# Reading an Antibody Interface: A Strand-Rich Face of a Sporulation Protein

## The target and its site

The target is a protein annotated as a sporulation protein from *Butyricicoccus*; the chain shown may be one domain of it.

Target sequence: MGDPTVELDGNRSVVITGRCAITLYSETEMRVRCGGLTVRVSGDGLELRTLDEAELSIVGLIAEVGFLTGEG

The binder is an antibody Fv, a heavy chain (HC) paired with a light chain (LC).

Starting binder, both chains: VH: EVQLQESGPSLVKPSQTLSLTCSVTGDSSDDTFDNWIRKFPGNKLEYMGYINNGIIPIYNPSLKSRISITRDTSKNQYYLQLNSVTTEDTATYYCARYDVDSGKDYWGQGTTLTVSS VL: DVLMTQTPLSLPVSLGDQASISCRSSQSLLSERGNNKLEWYLQKPGQSPKLLIYKASNRASGVPDRFSGSGSGTDFTLKISRVEAEDLGVYYCFQKGYPSRTFGAGTKLELK

This is the structural model for those sequences.
Amino acid sequence: MGDPTVELDGNRSVVITGRCAITLYSETEMRVRCGGLTVRVSGDGLELRTLDEAELSIVGLIAEVGFLTGEG
Amino acid sequence: EVQLQESGPSLVKPSQTLSLTCSVTGDSSDDTFDNWIRKFPGNKLEYMGYINNGIIPIYNPSLKSRISITRDTSKNQYYLQLNSVTTEDTATYYCARYDVDSGKDYWGQGTTLTVSS
Amino acid sequence: DVLMTQTPLSLPVSLGDQASISCRSSQSLLSERGNNKLEWYLQKPGQSPKLLIYKASNRASGVPDRFSGSGSGTDFTLKISRVEAEDLGVYYCFQKGYPSRTFGAGTKLELK
Repeated sequence: MGDPTVELDGNRSVVITGRCAITLYSETEMRVRCGGLTVRVSGDGLELRTLDEAELSIVGLIAEVGFLTGEG
Repeated sequence: EVQLQESGPSLVKPSQTLSLTCSVTGDSSDDTFDNWIRKFPGNKLEYMGYINNGIIPIYNPSLKSRISITRDTSKNQYYLQLNSVTTEDTATYYCARYDVDSGKDYWGQGTTLTVSS
Repeated sequence: DVLMTQTPLSLPVSLGDQASISCRSSQSLLSERGNNKLEWYLQKPGQSPKLLIYKASNRASGVPDRFSGSGSGTDFTLKISRVEAEDLGVYYCFQKGYPSRTFGAGTKLELK
């Protein structure tokens, strides 16, 4: 199992690979835990596209993609 | 051998809440997708939703105002609650687990639930 | 909503025939990473559905090689090269490329 990856297509989609779980879900913010990595995606009109055991993708108008550290 | 078994009432009155339990026995990892599916009279299948290791379950949008899926890992069980049922919710309900580590898919036998008018 | 259209709805066969079932989705099931999020299930009488094919063309563990899946994007096909009695039942395609995961209406494979 490789490390999670985060792949952007401009500001309109992001694909996160790995064993992902959604921890926050709305049209303006999503948080995704993949292995030891937590990814925060903020924007407008955010929707999940693909969600399965290998990957998760988010589409919409993306404003920020960040990594949350020190959660706890 | 991993086995799944649905349990709950076979008859519920309209406007009540349907509650079902999926009990999992045998060896299974904690890295799973835990699903509910139902089959209507006439063989139409409907995917209802799932819960995985995350806190937030994912629901079929047509059900999301009425459905709740929860999980108790200490009992190796997960649950379906469907509020405000009507006769259109009469179906055979299946629980199914996808085990990410083994790549195997496990289904219960299904339980038939009737909503009487 | 992603509409899944299966054809035919009923497929009468003789044992040993080749069978072919079509599934069309209203939206592309090809993920950003090039995987088709399309599965095929078989439900035999009195049993639960069983996964046959994942990612459009990969056979699940224990599935005989007479089953093959093909297609991409919106058009998918399941083929059985030589139908055996144990293959009878209802076949469903299933999309998981969108959170609203949906089944096709099913194709009943039955003896003539």

Residues marked HC or LC belong to the binder, and unmarked residues belong to the target. Numbers run sequentially along each chain and follow no antibody numbering scheme.

The site is mostly β-strand and mixes two kinds of surface. One is charged: acidic E7, D52, E53 and E55 sit among basic R19, R33 and R49. The other is nonpolar, with I22, L24, L48 and L51 offering greasy side chains. Strands also expose backbone groups that can hydrogen-bond to a binder.

In the starting model, HC D31 and HC D101 pair with R19, while LC R33, LC K37 and LC K96 face the acids. HC F33 lies against D52 and E53. Each step below makes two swaps in the current lead, the best design so far.

The structures and the outcomes are both computed: a structure prediction model judges each interface, and no experiment has confirmed any of it.

## The light-chain third loop along R49 to L51

Step 1 swaps LC G97H and LC P99L. The result is likely a far better binder than the starting design. LC G97 only grazes R49 and T50, and LC H97 makes no lasting contact. At the neighboring position, LC P99 rests on L48 and R49, whereas LC L99 covers R49, T50 and L51. Leucine's larger, flexible nonpolar side chain probably suits this stretch. Yet the whole pose moves as well: HC D31 gains a salt bridge with R33 and HC F33 reaches L51, while HC D101 loses its salt bridge with R19. The gain therefore belongs to the pair, which becomes the current lead.

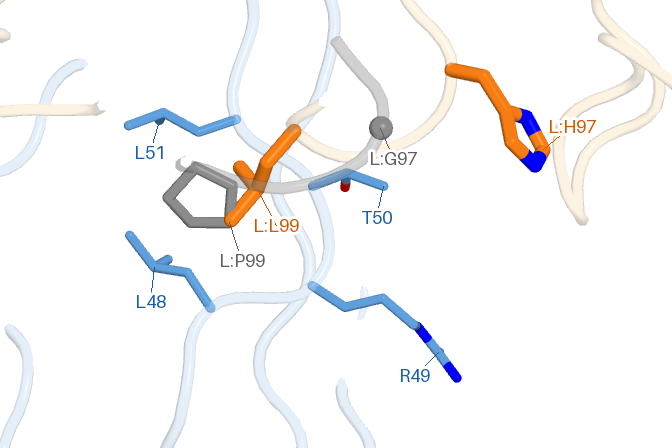
LC P99L and LC G97H near L48, R49, T50 and L51, with the old side chains in gray, the new ones in orange and the target's residues in blue. These views use one predicted model apiece and draw its polar contacts as dashes; a bond that most other predictions lack is treated as absent in the text.

Step 2 swaps LC Y98N and LC L99Q. Together they appear to compromise predicted binding, and the current lead stays. LC Y98 lies over R49 and T50; LC N98 replaces that contact with a hydrogen bond to T50. LC L99 spans R49, T50 and L51, while LC Q99 touches only R49 and uses its side chain to hydrogen-bond to the backbone of L48. Two polar side chains gain hydrogen bonds but give up aromatic and nonpolar contact, a trade that may cost more than it returns. The step does not show which swap matters more.

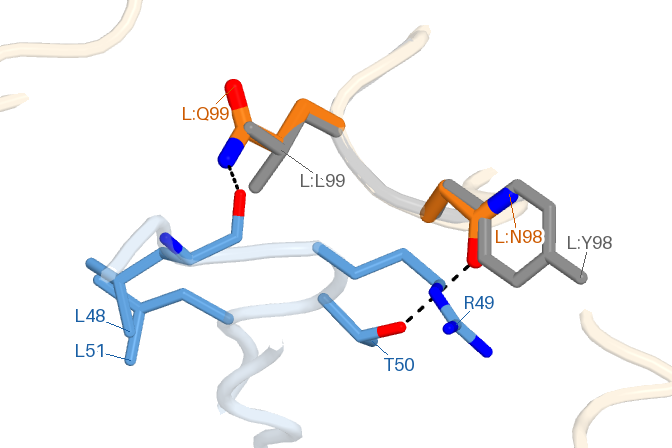
LC L99Q and LC Y98N near L48, R49, T50 and L51.

## The heavy-chain third loop near E53

Step 3 swaps HC Y98F and HC S102A. Against the current lead, the pair is predicted to leave a better binder, and it is carried forward. The direct contacts do not explain why. HC Y98 sits against E53, but HC F98 makes only slight contact with R19 and E53. HC S102 brushes R19, and HC A102 has no lasting contact. Nearby, HC D30 takes over the salt bridge with R33 from HC D31, which now lies against R19 and hydrogen-bonds to it through its own backbone. That rearrangement may contribute, but neither swap can be credited alone.

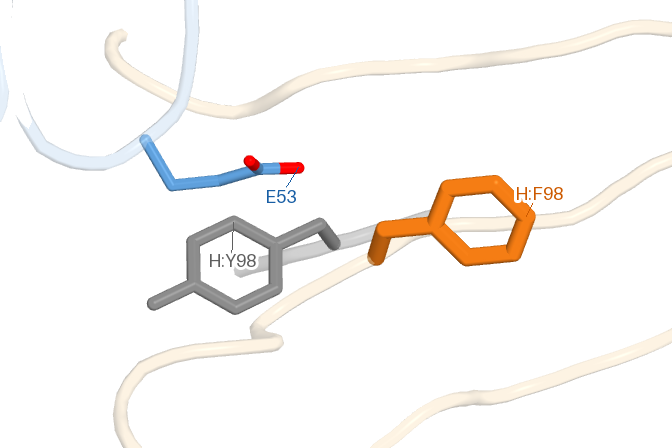
HC Y98F near E53, with the old binder laid onto the new pose.

## The center around L51 and its acidic neighbors

Step 4 swaps HC F33L and LC R101L. This variant is predicted to engage the target far less strongly than the current lead, which stays. HC F33 covers L51, D52 and E53; the smaller HC L33 keeps D52 and E53 but loses L51. LC R101 hydrogen-bonds through its side chain to the backbone of L51, and LC L101 makes no lasting contact. The pose shifts too, and the side chains of HC Y50 and HC N52 lose their hydrogen bonds to the backbones of L51 and I22. A plausible reading is that L51 loses both aromatic cover and a polar anchor, though the two swaps cannot be separated.

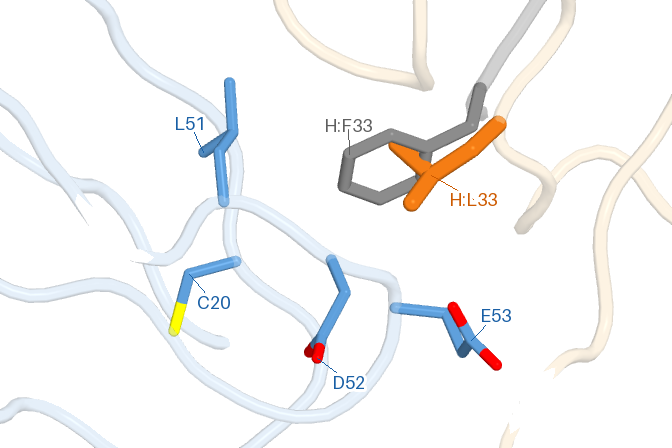
HC F33L near C20, L51, D52 and E53.

Step 5 swaps HC Y50M and LC R33E. Set against the current lead, predicted binding is about the same, so the lead stays. HC Y50 lies on L51 and its side chain hydrogen-bonds to that residue's backbone; HC M50 keeps the nonpolar contact but not the hydrogen bond. LC R33 forms salt bridges with E7 and E55 and touches T17. LC E33 instead places a negative charge near those same two acids, while resting on V15. By charge alone this should hurt, so the contacts do not account for the even result.

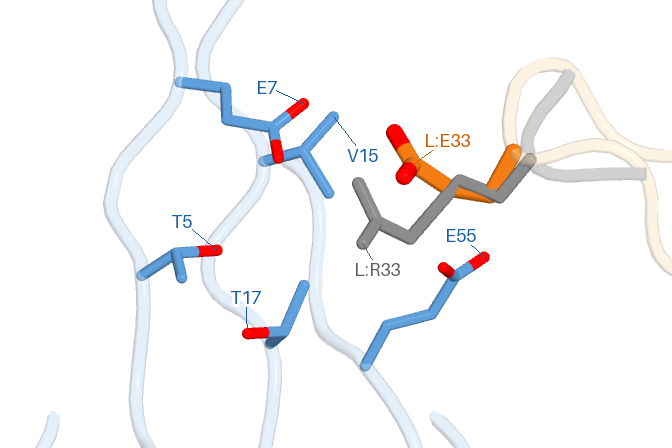
LC R33E near T5, E7, V15, T17 and E55.

Step 6 swaps HC F98L and LC L99H. The predicted binding outlook is negative, and the current lead stays. HC F98 has slight contact with R19 and E53; HC L98 keeps only a trace of contact with E53. LC L99 covers L48, R49, T50 and L51. LC H99 stays on R49 and T50 and hydrogen-bonds through its side chain to the backbones of L48 and R49, but no longer rests on either leucine. As with LC Q99, a more polar side chain probably suits this partly greasy surface less well, although HC F98L may share the blame.

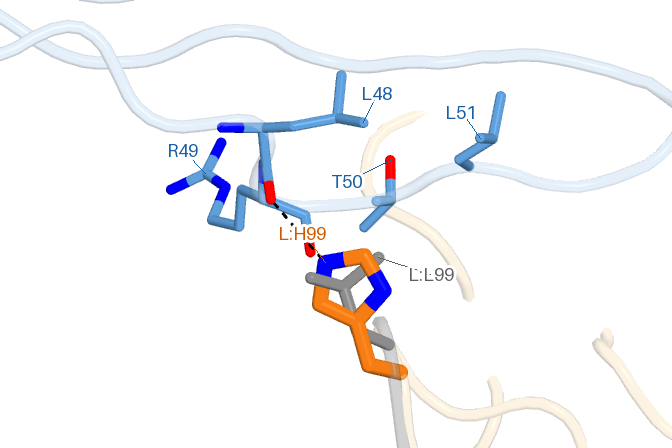
LC L99H near L48, R49, T50 and L51.

Step 7 swaps HC F33H and HC I55W. The product is likely a poorer binder than the current lead, which remains in place. HC H33 still meets L51, D52 and E53, the same three residues as HC F33. The clearer change is at HC 55: isoleucine rests on T23, but tryptophan finds no lasting contact, perhaps because it is too large for the space. Elsewhere, HC N53 loses its side-chain hydrogen bond to the backbone of I22, and LC K37 loses its salt bridge with E55. The step does not settle how much the histidine costs.

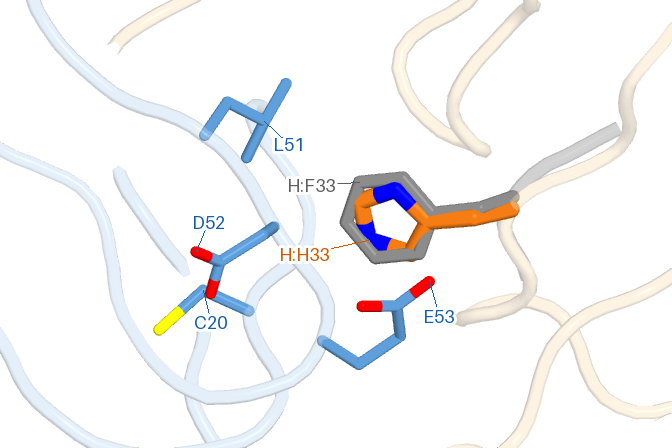
HC F33H near C20, L51, D52 and E53.

Step 8 swaps HC F98Y and LC L99P, restoring the starting residue at both positions. The pair appears to compromise predicted binding, and the current lead stays. HC Y98 regains fuller contact with E53, but LC P99 has no lasting contact where LC L99 covered four residues. HC D31 also leaves R19, losing its backbone hydrogen bond there, and returns to a salt bridge with R33. The lost nonpolar contact at LC 99 is a likely contributor, but the shared change at HC 98 prevents a firm assignment.

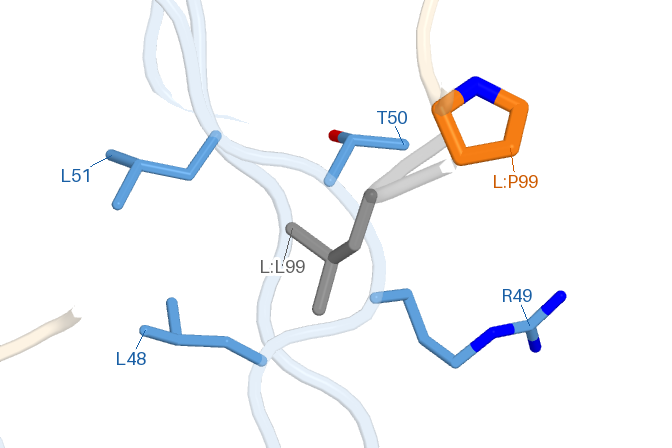
LC L99P near L48, R49, T50 and L51.

## The outer heavy-chain loops and the light-chain first loop

Step 9 swaps HC T32W and HC N53F. Against the current lead, they are predicted to leave binding about unchanged, so the lead stays. HC T32 grazes R19, while HC W32 lies firmly against it. HC N53 touches A21 and hydrogen-bonds through its side chain to the backbone of I22; HC F53 gives up that bond and spreads over R19, C20, A21 and R33. Meanwhile, HC D30 loses its salt bridge with R33 and HC D31 loses its contacts with R19. The added aromatic contact may simply offset the lost polar contact.

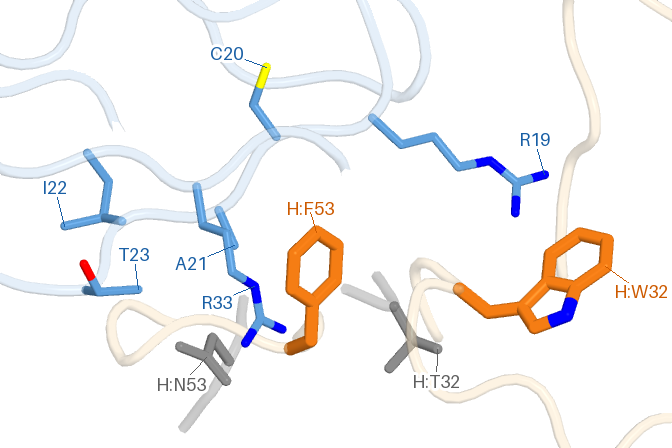
HC N53F and HC T32W near R19, C20, A21, I22, T23 and R33.

Step 10 swaps LC K37F and LC Y98E. The variant is predicted to engage the target less strongly than the current lead, which stays. LC K37 forms salt bridges with both D52 and E55; LC F37 has only slight contact with D52. LC E98 continues to lie over R49 and T50, as LC Y98 does. Removing a positive charge that faces two acids is a reasonable explanation, but the swap at LC 98 may also matter.

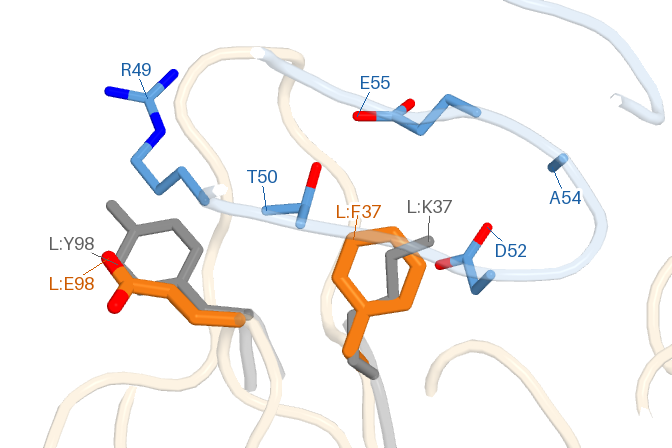
LC Y98E and LC K37F near R49, T50, D52, A54 and E55.

Step 11 swaps HC Y50R and LC R33Y. Set against the current lead, its predicted binding is far inferior, and the lead stays. HC R50 keeps the side-chain hydrogen bond to the backbone of L51 but loses the contact with the leucine itself. LC Y33 replaces two salt bridges with a hydrogen bond to E7, while touching V15 and T17. Step 5 offers a useful comparison: HC M50 kept its nonpolar contact with L51 and held even. Lost contact with L51 may therefore matter here, though LC R33Y changes at the same time.

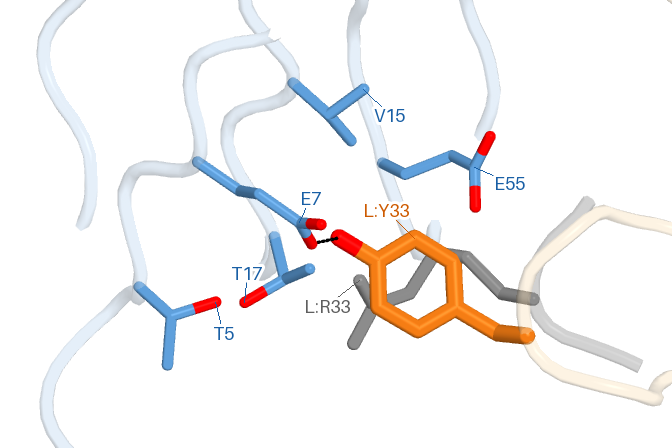
LC R33Y near T5, E7, V15, T17 and E55.

## The heavy-chain second loop along I22

Step 12 swaps HC I55V and LC K96R. The predicted binding outlook is positive: the pair ranks better and becomes the current lead. HC I55 rests on T23; HC V55 touches both I22 and T23 and forms a backbone-to-backbone hydrogen bond with I22. LC K96 pairs with E53, while LC R96 keeps the positive charge and pairs with D52. Some contacts disappear, including the salt bridges from HC D30 to R33 and from HC D31 to R19. The closer fit along I22 may outweigh them, but the pair shares the credit.

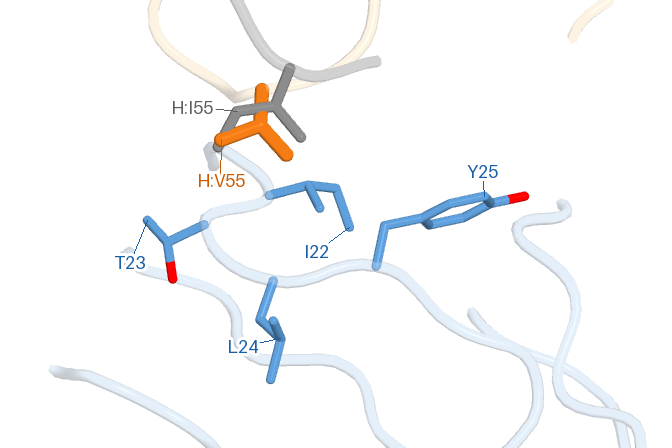
HC I55V near I22, T23, L24 and Y25.

Step 13 swaps HC V55G and HC F98Y. The result is likely a far poorer binder than the current lead, which stays. HC G55 loses the contacts with I22 and T23 and the backbone hydrogen bond to I22. HC F98 has only slight contact with E53, and HC Y98 has none that lasts. Hydrogen bonds from HC D31, HC Y50 and HC N52 vanish as well. Glycine has no side chain to cover I22, which probably contributes, though HC F98Y is not cleared.

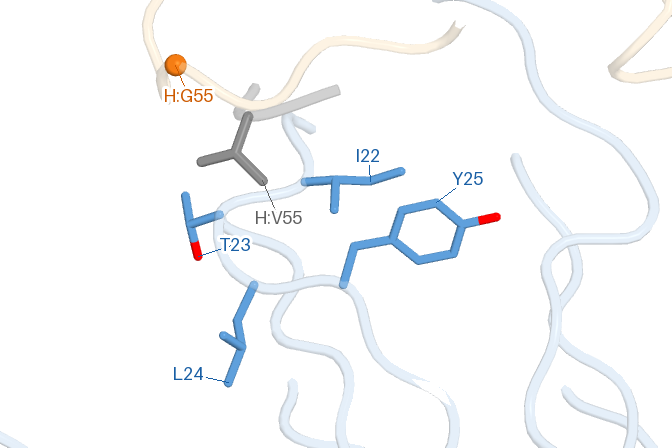
HC V55G near I22, T23, L24 and Y25.

## The two flanks, at R19 and E7

Step 14 swaps HC D31L and LC R33E. Together they appear to compromise predicted binding, so the current lead stays. HC D31 lies against R19 and hydrogen-bonds to it through its backbone; HC L31 merely grazes it. LC R33 pairs with E7 and touches T17, while LC E33 brings like charge close to E7 and E55. HC D30 gains a salt bridge with R19, but LC K37 loses its own with E55, and the backbone hydrogen bond between HC V55 and I22 disappears. Weaker contact at R19 and repulsion near E7 are both plausible causes. LC R33E held even in step 5, beside a different partner and in an earlier lead, so it cannot be blamed alone.

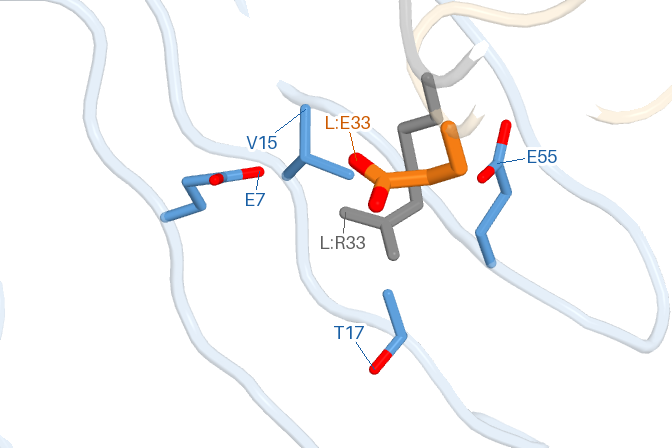
LC R33E near E7, V15, T17 and E55.

Step 15 swaps HC D31L and LC S100P. Against the current lead, the pair is predicted to leave a far poorer binder, and the lead stays. HC L31 keeps the backbone hydrogen bond to R19 and also touches C20 and A21, so its own contacts do not explain the drop. LC 100 has no lasting contact before or after. The visible losses lie elsewhere: HC F33 leaves L51 and D52, and HC N52 loses its side-chain hydrogen bond to the backbone of C20. What triggers those losses remains unclear.

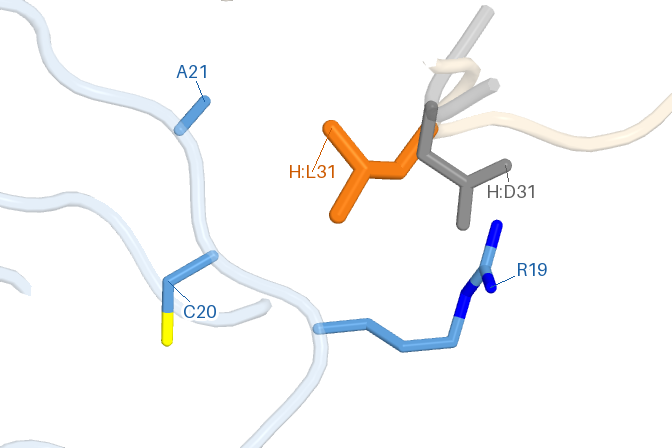
HC D31L near R19, C20 and A21.

## The complete interface

The overall best is the lead set in step 12. It carries HC I55V, HC Y98F and HC S102A with LC K96R, LC G97H and LC P99L, and is predicted to bind far better than the starting design.

Final binder, both chains: VH: EVQLQESGPSLVKPSQTLSLTCSVTGDSSDDTFDNWIRKFPGNKLEYMGYINNGVIPIYNPSLKSRISITRDTSKNQYYLQLNSVTTEDTATYYCARFDVDAGKDYWGQGTTLTVSS VL: DVLMTQTPLSLPVSLGDQASISCRSSQSLLSERGNNKLEWYLQKPGQSPKLLIYKASNRASGVPDRFSGSGSGTDFTLKISRVEAEDLGVYYCFQRHYLSRTFGAGTKLELK

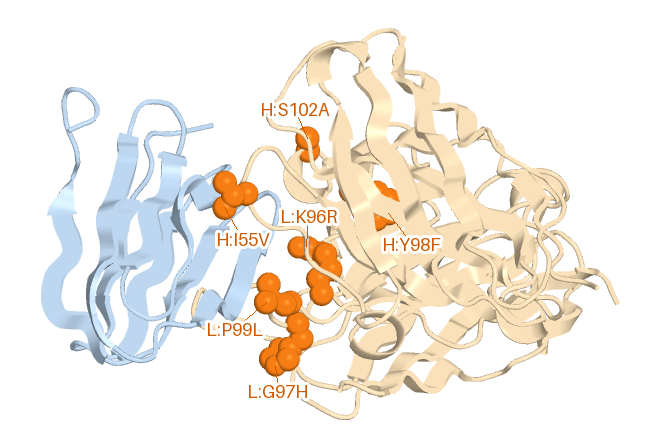
The whole final complex, with the target in pale blue, the binder in pale orange and the side chains that differ from the start as orange spheres.

## What this target wants from a binder

The predictions favor nonpolar cover over the L48 to L51 strand. Leucine at LC 99 is the choice to keep: proline, glutamine and histidine there all sit in weaker pairs. Tyrosine at LC 98 and phenylalanine at HC 33 also look worth keeping, since every pair that replaces them ranks lower. At HC 50, tyrosine or methionine can rest on L51, while arginine appears in a much weaker pair.

Along I22 and T23, HC 55 favors a modest, branched nonpolar side chain. Valine is in the best design, whereas glycine and tryptophan accompany losses.

The acidic patch favors positive charge: lysine at LC 37 for D52 and E55, and lysine or arginine at LC 96 for E53 or D52. Arginine at LC 33 suits E7, but the evidence is mixed, because glutamate there held even once and lost once. LC R101 is worth keeping for its hydrogen bond to the backbone of L51, though its only replacement came alongside a change at HC 33.

Near R19, aspartate is the safer choice at HC 31, as leucine appears in two weaker pairs. HC 98 favors phenylalanine for reasons its slight contacts do not reveal.

What to avoid, then, is polar replacement of the nonpolar cover, loss of positive charge facing the acids, and side chains too large or too small beside I22. Because every step changes two residues, these remain preferences to test one swap at a time.